# Designing a minibinder against a DUF4375 protein

The target is a DUF4375 domain-containing protein from a Clostridia bacterium.

Target sequence: MSFFSRIKEFFSRKRQIGEFIKAETERTAQYLAMNTEELSALSDDELFSAAISRMASLLDPFDDYERGLDSMNESQRVFSSVNWFDSEVNNGGLCQYFVNSSRVTAPLISDCLGKIGANEHKKLYDGFIKRNGIDTKDLSAFDIDELSEFEEKNKMYPFDEFDDAFYELEPLESFLKKYARDHIEDL

Starting binder sequence: MILVIAFSLAEYARDHGDDEDFREEAIETLKKIIEKHGGSDGKEDPYRDLERNIKGYLRHQKRRR

Predicted starting complex, target first:
């Protein structure tokens, strides 16, 4: 690869990211400005995206996730908690959820899963917590300083069994889309 | 708005798969966003998790294979 080709690729990546940020900023501003009638007119997929953007924007004034969650109404908290949990598990499994700051919702996520109708996910989570004796109110054993420590944490419990079962269940996105539609005036 | 953009950028970087140079540029951009809003002294800043999630992407893909 030539020197000029390397320079062109560098600027291309920088341009792609810049264009993505601009587009995302504009789209988020549109979603934040919508009233309930406008939100109701969106497709289920777009409403889901709008709900994610609106919930994330509620967190911006706060310096930690727990304070942001405390400021939310019940529907907002349920949606945000489950969406973040789902994102973590799909990215790096349940262990990632316990390592990351989103774990602040670990004591309440079982109830949230039930509230969106995701009863099989709730059963899977509750079973894992009970069988392994996990105290969801104290996950400090999962603190890491460096990413290289993640594999050690992932071996503490049978996370792979949980993750495999989780990935076979109906995607939580389906439940979140329905929940967003059903609670549109609260979101 | 800044947190929404940071989350969206992290997902965008993840979706670029094995493009290490793209992921590195995304991480550098996230650091600039965090620095711009670095008035937060919170230990549980979700922006730090996003960098880890981008880097941890390779571990998740190994599980799926």
């Amino acid at each position: 690869m030539s020197f000029f080709s390397r320079i062109k690729e560098f600027f291309s990546r920088k341009r792609q990211i810049g264009e993505f940020i601009k587009a995302e900023t504009e789209r988020t501003a549109q979603y934040l400005a919508m009233n309930t009638e406008e939100l109701s007119a969106l497709s289920d997929d777009e409403l889901f995206s709008a709900a994610i953007s609106r919930m994330a924007s509620l967190l911006d004034p706060f310096d930690d996730y727990e304070r942001g969650l405390d400021s939310m109404n019940e529907s907002q908290r349920v949606f945000s908690s489950v969406n973040w949990f789902d994102s973590e598990v799909n990215n790096g499994g349940l262990c990632q959820y316990f390592v990351n700051s989103s774990r602040v919702t670990a004591p309440l996520i079982s109830d949230c899963l039930g509230k969106i109708g995701a009863n099989e996910h709730k059963k899977l989570y509750d079973g894992f917590i009970k069988r392994n004796g996990i105290d969801t109110k104290d996950l400090s054993a999962f603190d890491i300083d460096e990413l290289s420590e993640f594999e050690e944490k992932n071996k503490m419990y049978p996370f792979d069994e949980f993750d495999d079962a989780f990935y076979e269940l109906e995607p939580l996105e389906s439940f979140l889309k329905k929940y967003a539609r059903d609670h549109i005036e609260d979101l | 708005m800044i947190l929404v953009i940071a989350f969206s950028l992290a997902e965008y970087a993840r979706d670029h798969g094995d493009d290490e140079d793209f992921r590195e540029e995304a991480i550098e951009t996230l650091k600039k966003i965090i620095e711009k809003h670095g008035g937060s002294d919170g230990k549980e800043d979700p922006y730090r998790d996003l960098e880890r999630n981008i880097k941890g992407y390779l571990r998740h893909q190994k599980r799926r294979r």

Every structure and binding effect described here is computed, not measured.

## The three binder helices

Variant 1 makes the changes F7->Y, H16->N and T29->S. In the starting binder, F7 rests on target A56, H16 grazes target Q16, and T29 lies against target I17. Which is predicted to bind more tightly, the variant or the start?

Prediction: The start, which remains the current lead. Y7 and N16 make no lasting contact, and S29 only brushes target I17 and I21. Lost nonpolar packing at position 7, 29 or both is a plausible cause.

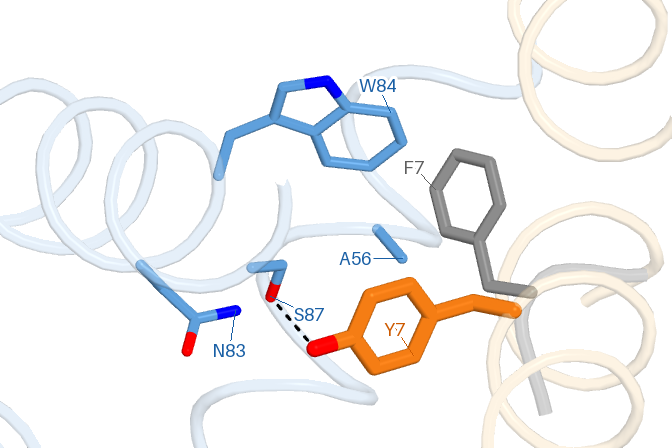
F7->Y near target A56, N83, W84 and S87, with the old side chain gray, the new one orange and target residues blue. Only one of the repeated predictions is pictured each time, with dashes for its possible hydrogen bonds; the discussion ignores those that don't recur across predictions.

Variant 2 combines Y12->S, D21->Y and R59->T. Binder Y12 lies on target F20 and D21 on target R13, while R59 meets target F150 and forms a salt bridge with E151. Is binding expected to stay unchanged?

Prediction: No, it falls sharply. The variant cannot be placed reliably, so its contacts are unknown. Shortening Y12 and R59 could uncover aromatic surfaces on the target, but no single change can be blamed.

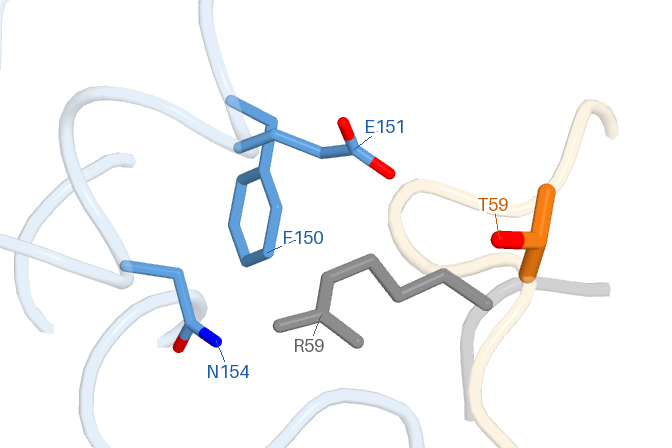
R59->T beside target F150, E151 and N154.

## The ends of the binder chain

Variant 3 carries M1->L and R63->S. Binder M1 touches target T28 and A29, and its backbone hydrogen-bonds to target D60. R63 pairs with target D160 and D163. Would dropping this variant mean missing a better predicted binder?

Prediction: No, it binds about the same. L1 keeps target T28 and the backbone bond, while S63 merely skims target N90. The salt bridges of R63 therefore appear dispensable.

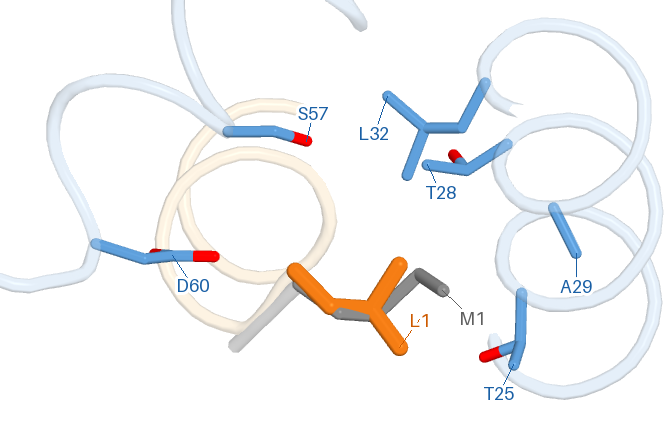
M1->L among target T25, T28, A29 and D60.

Variant 4 alters the same ends with M1->K and R63->Q, and adds L9->W. Binder L9 lightly touches target I17, F20 and I21. Is this modelled as a stronger or a weaker binder than the current lead?

Prediction: A far weaker one, with no dependable binding arrangement. Since variant 3 tolerates losing R63, suspicion falls more on the added charge at position 1 or the bulk of tryptophan at 9.

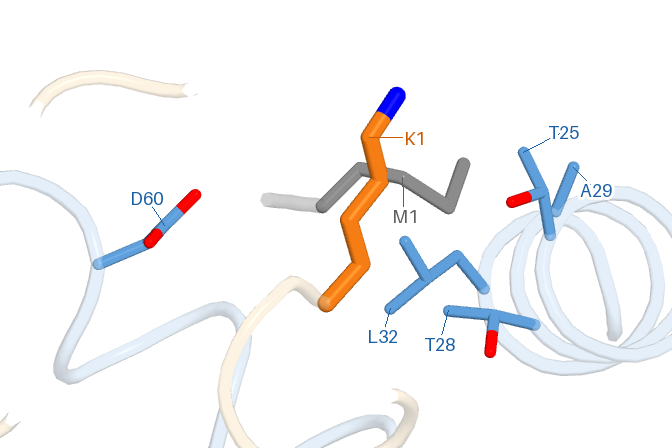
M1->K near target T28, A29, L32 and D60.

## The target helix from R13 to I21

Variant 5 has F22->A, A26->G and K55->Y. Binder F22 sits against target R13, Q16 and I17. A26 just reaches target I17, and K55 just reaches target L147. Is affinity expected to increase?

Prediction: No, a large decrease is expected, and the complex is too uncertain to show contacts. Alanine removes a broad packing surface and glycine tends to destabilize helices, so either could undermine binder helix 2. A role for Y55 remains possible.

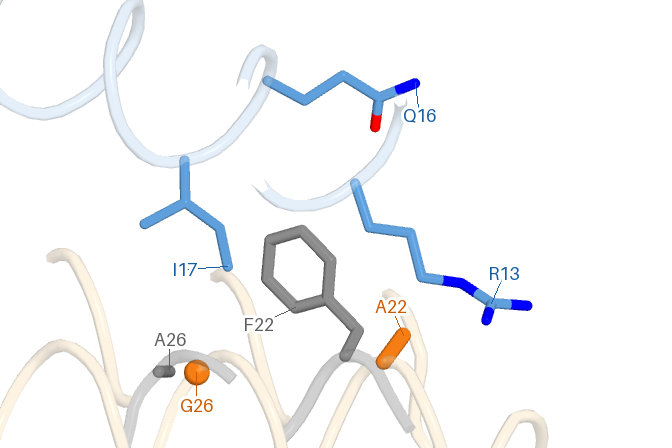
F22->A and A26->G opposite target R13, Q16 and I17.

Variant 6 pairs Y12->I with R63->Q, replacing the ring on target F20 and the charge facing target D160 and D163. Is this likely to harm predicted binding?

Prediction: Yes, it is likely harmful. I12 still meets target F20, but Q63 has no steady partner. Binder L9 gains packing with target I21 and D19 a salt bridge with target R13, while I5 loses target E24. Given variant 3, the missing ring at 12 is the likelier cause.

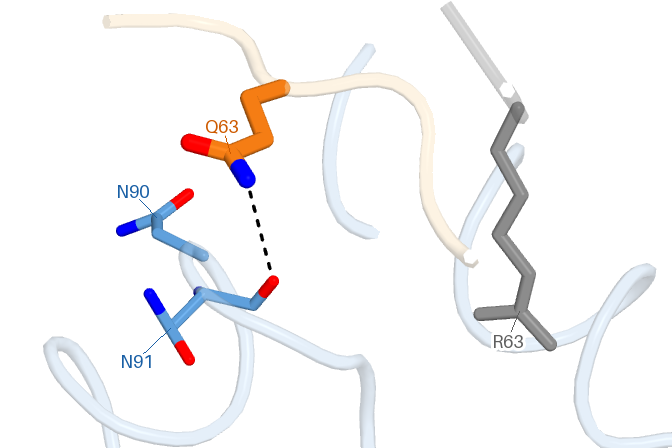
R63->Q near target N90 and N91, with the old binder laid onto the new pose.

Variant 7 introduces F7->E and D21->R, where the binder touches target A56 and R13, respectively. Which should bind more tightly in the model, this variant or the current lead?

Prediction: The current lead. E7 only grazes target A56 and W84, and binder V4 loses target S57. R21 still touches target R13 but brings like charges together. Both that repulsion and a carboxylate beside nonpolar groups may contribute.

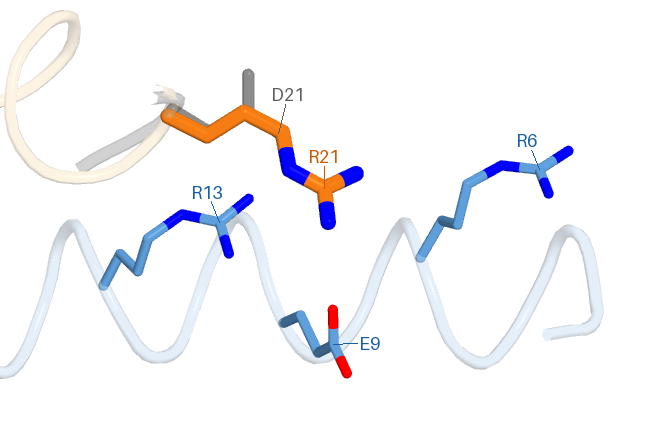
D21->R alongside target R6, E9 and R13.

Variant 8 contains L9->R and Y57->W. Binder L9 sits at the edge of target I17, F20 and I21, and Y57 brushes target N91. Do these changes leave computed binding as it is?

Prediction: No, it drops greatly, and no trustworthy pose emerges. As in variant 4, a larger residue replaces L9, hinting that this nonpolar spot has little tolerance for bulk or charge. Neither variant isolates that change.

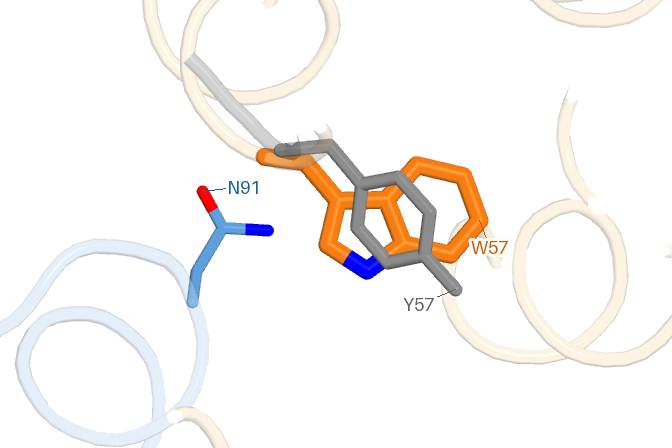
Y57->W next to target N91.

## The patch around target F150

Variant 9 brings G56->I and H60->R to binder helix 3. G56 scarcely reaches target L147, and H60 leans on target Y167. Would discarding it mean overlooking a better predicted binder?

Prediction: Yes, it binds better and becomes the current lead, with both changes carried forward. I56 nestles against target Q96, L147 and F150. R60 forms a salt bridge with target D163 and hydrogen-bonds to target Y167 and the G92 backbone. Binder R14 and N53 also gain hydrogen bonds to target N91. Filling the space beside glycine and extending a positive charge toward an acid may both help.

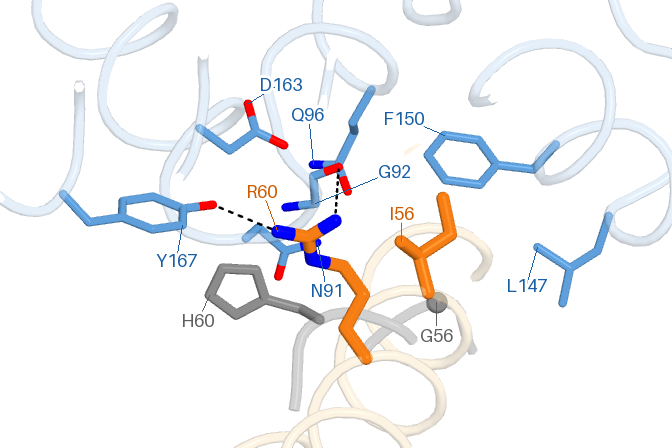
G56->I and H60->R among target G92, Q96, L147, F150, D163 and Y167.

Variant 10 applies S8->D, D21->S and I56->W. Binder S8 touches target F20 and hydrogen-bonds to target E24, D21 meets target R13, and I56 occupies the patch just described. Is the predicted binder stronger or weaker?

Prediction: Much weaker. D8 pairs with target R27 but sits near the like-charged E24, and S21 nearly loses target R13. W56 reaches target V99 as well, yet binder R60 loses its salt bridge and N53 and R59 lose packing. Repulsion at 8 and crowding at 56 are reasonable explanations.

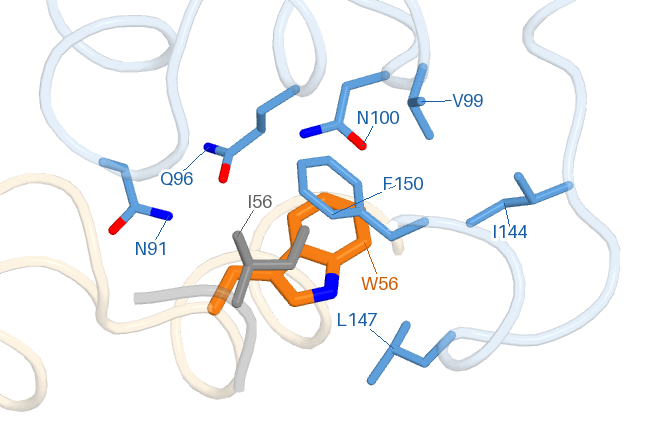
I56->W against target Q96, V99, L147 and F150.

Variant 11 makes I2->K, Y12->F and I56->V. Binder I2 bonds through its backbone to target D60. Y12 now hydrogen-bonds to target Q16 and covers I17 and F20, while I56 spans target Q96, L147 and F150. Is higher affinity expected?

Prediction: No, little change is expected, and the current lead stays. K2 keeps the backbone bond and F12 the packing, suggesting that the tyrosine hydroxyl is optional. V56 retains only target F150, and binder R14 loses target N91, without evident net cost.

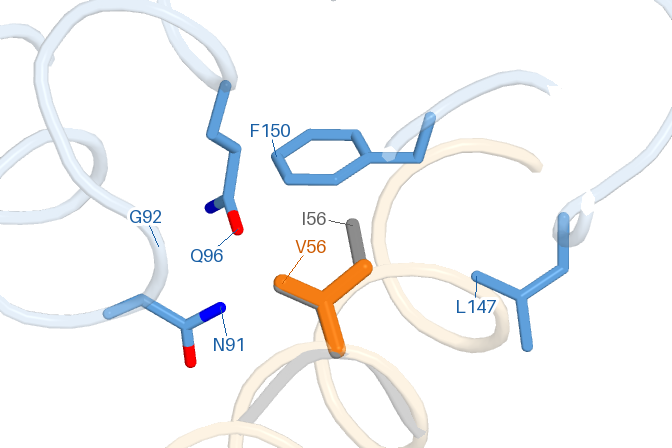
I56->V facing target Q96, L147 and F150.

Variant 12 joins L3->I with R59->W. Binder L3 touches target L59 and bonds through its backbone to target D60, and R59 now rests on target L147. Is modelled binding likely to suffer?

Prediction: No, the pair is likely neutral, and it is not carried forward. I3 adds packing with target A56 and D60, and W59 shifts to target F150 and E151. Binder R64 also gains a salt bridge with target D164. The contacts do not explain why these additions bring no benefit.

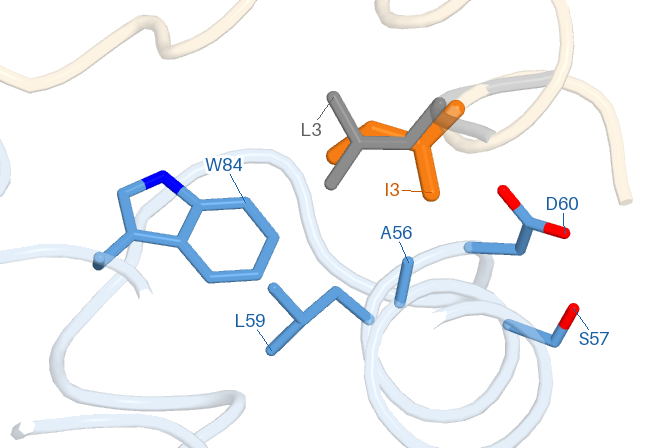
L3->I near target A56, L59, D60 and W84.

## Around target D60 and N100

Variant 13 has I2->L, F7->I and G42->K. In the current lead, I2 makes its backbone bond to target D60, while F7 and the loop residue G42 have no steady contact. Which is predicted to bind more tightly, variant or lead?

Prediction: The variant, by a wide margin, and it becomes the current lead with all three changes. L2 keeps the backbone bond, I7 meets target W84, and K42 forms a salt bridge with target D63. Binder H37 and D45 also settle against D63, and L3 against target D60, though N53 loses its bond to target E88. A newly anchored loop and a better fit at 7 may share the credit.

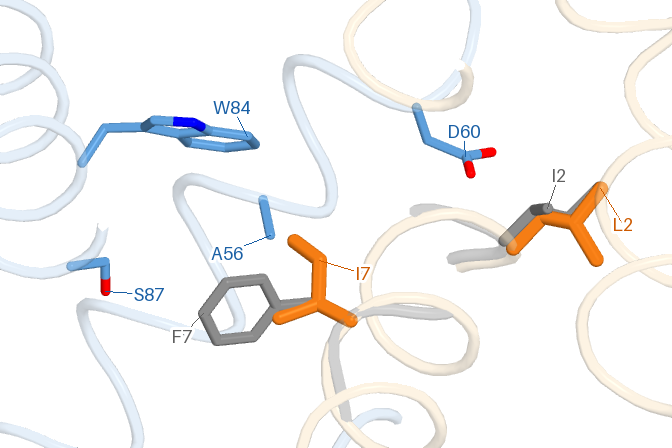
F7->I and I2->L with target A56, D60, W84 and S87.

Variant 14 carries T29->S and N53->S. Binder T29 touches target I17. N53 lies against target Q96 and hydrogen-bonds to target N91, Q96 and N100. Is predicted binding unchanged?

Prediction: No, it declines steeply. S53 preserves the hydrogen bonds but loses the packing, and S29 only skims target I17. Close fit seems to matter beyond hydrogen bonding. T29->S also occurs in variant 1, another predicted loss, but never alone.

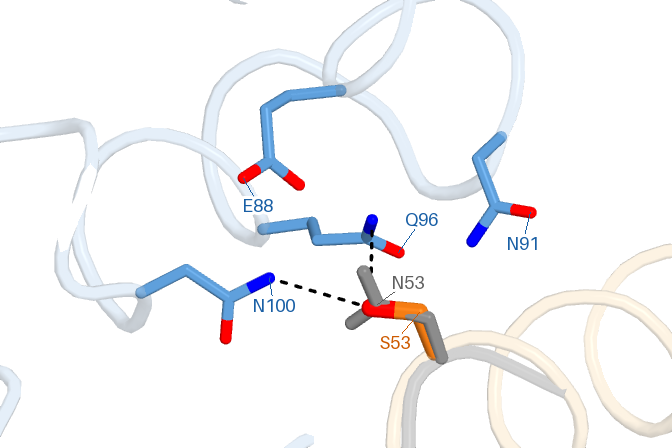
N53->S amid target E88, N91, Q96 and N100.

Variant 15 combines L2->V, Y12->Q and R48->K. Binder L2 bonds to target D60, Y12 engages target Q16 and F20, and R48 grazes target I144. Would setting it aside forfeit a predicted improvement?

Prediction: No, binding declines. V2 keeps the backbone bond, Q12 touches target F20 without bonding to Q16, and K48 has no steady partner. Despite new polar contacts elsewhere, packing around target D60 and D63 thins. Together with variants 6 and 11, this suggests that position 12 prefers an aromatic ring.

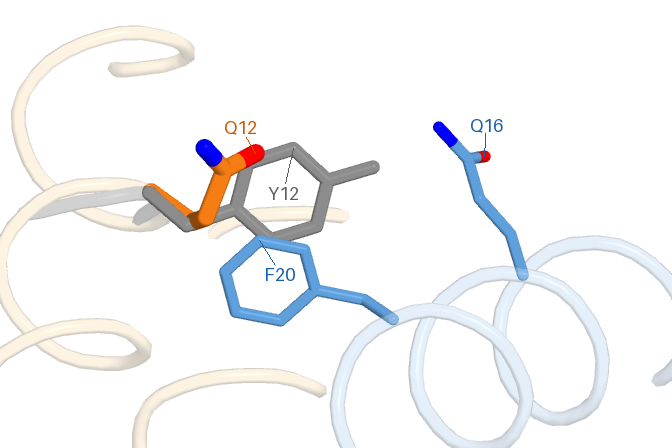
Y12->Q beside target Q16 and F20.

Variant 16 makes I5->T and D49->E. Binder I5 fits against target I21, E24 and T25. D49, near target E88, touches target N100 and hydrogen-bonds to S101. Is the result expected to be a stronger binder or a weaker one?

Prediction: A far weaker one. T5 hardly reaches target I21 and T25, and binder V4, I7 and H37 lose contacts too. E49 retains its hydrogen bonds, so lost hydrophobic packing at 5 is the simpler explanation, although the longer glutamate might shift the binder.

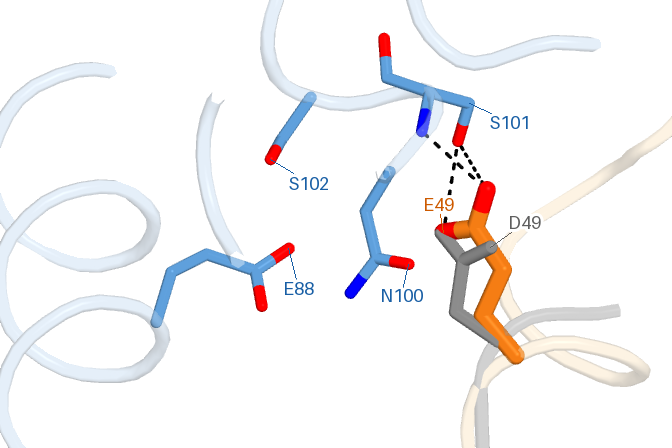
D49->E near target E88, N100, S101 and S102.

## The whole interface

The best design is variant 13, predicted to bind far better than the start. It carries I2->L, F7->I, G42->K, G56->I and H60->R.

Final sequence: MLLVIAISLAEYARDHGDDEDFREEAIETLKKIIEKHGGSDKKEDPYRDLERNIKIYLRRQKRRR

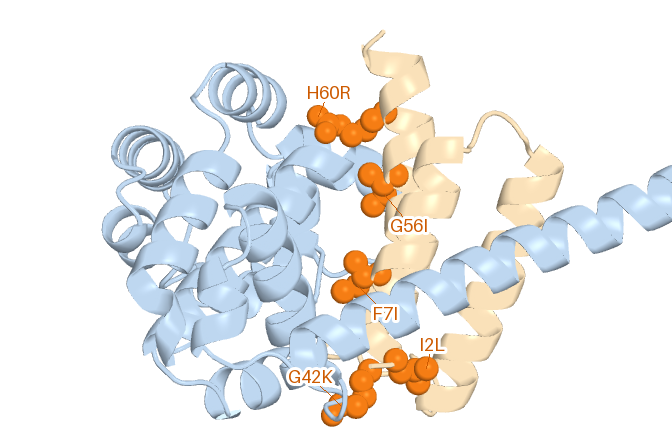
The final complex, with the target pale blue, the binder pale orange and side chains that differ from the start as orange spheres.

Because changes always come in groups, preferences at single positions are inferences. On binder helices 1 and 2, the predictions favor nonpolar packing: I5 against target I21 and T25, I7 against target W84, an aromatic residue at 12 over target F20, and F22 and T29 along target I17. The binder's first residues hold target D60 through their backbone and accept several side chains.

In the loop and helix 3, the predictions favor positive charges at 42 and 60, facing target D63 and D163. They also favor isoleucine or valine at 56 against target F150, and keeping D49 and N53 beside target Q96, N100 and S101. Binder R63 appears replaceable.

The predictions argue against like charges opposite target R13 or E24, bulky or charged replacements for binder L9, tryptophan at 56, and shrinking the binder's closely fitted side chains at 5, 22, 29 and 53.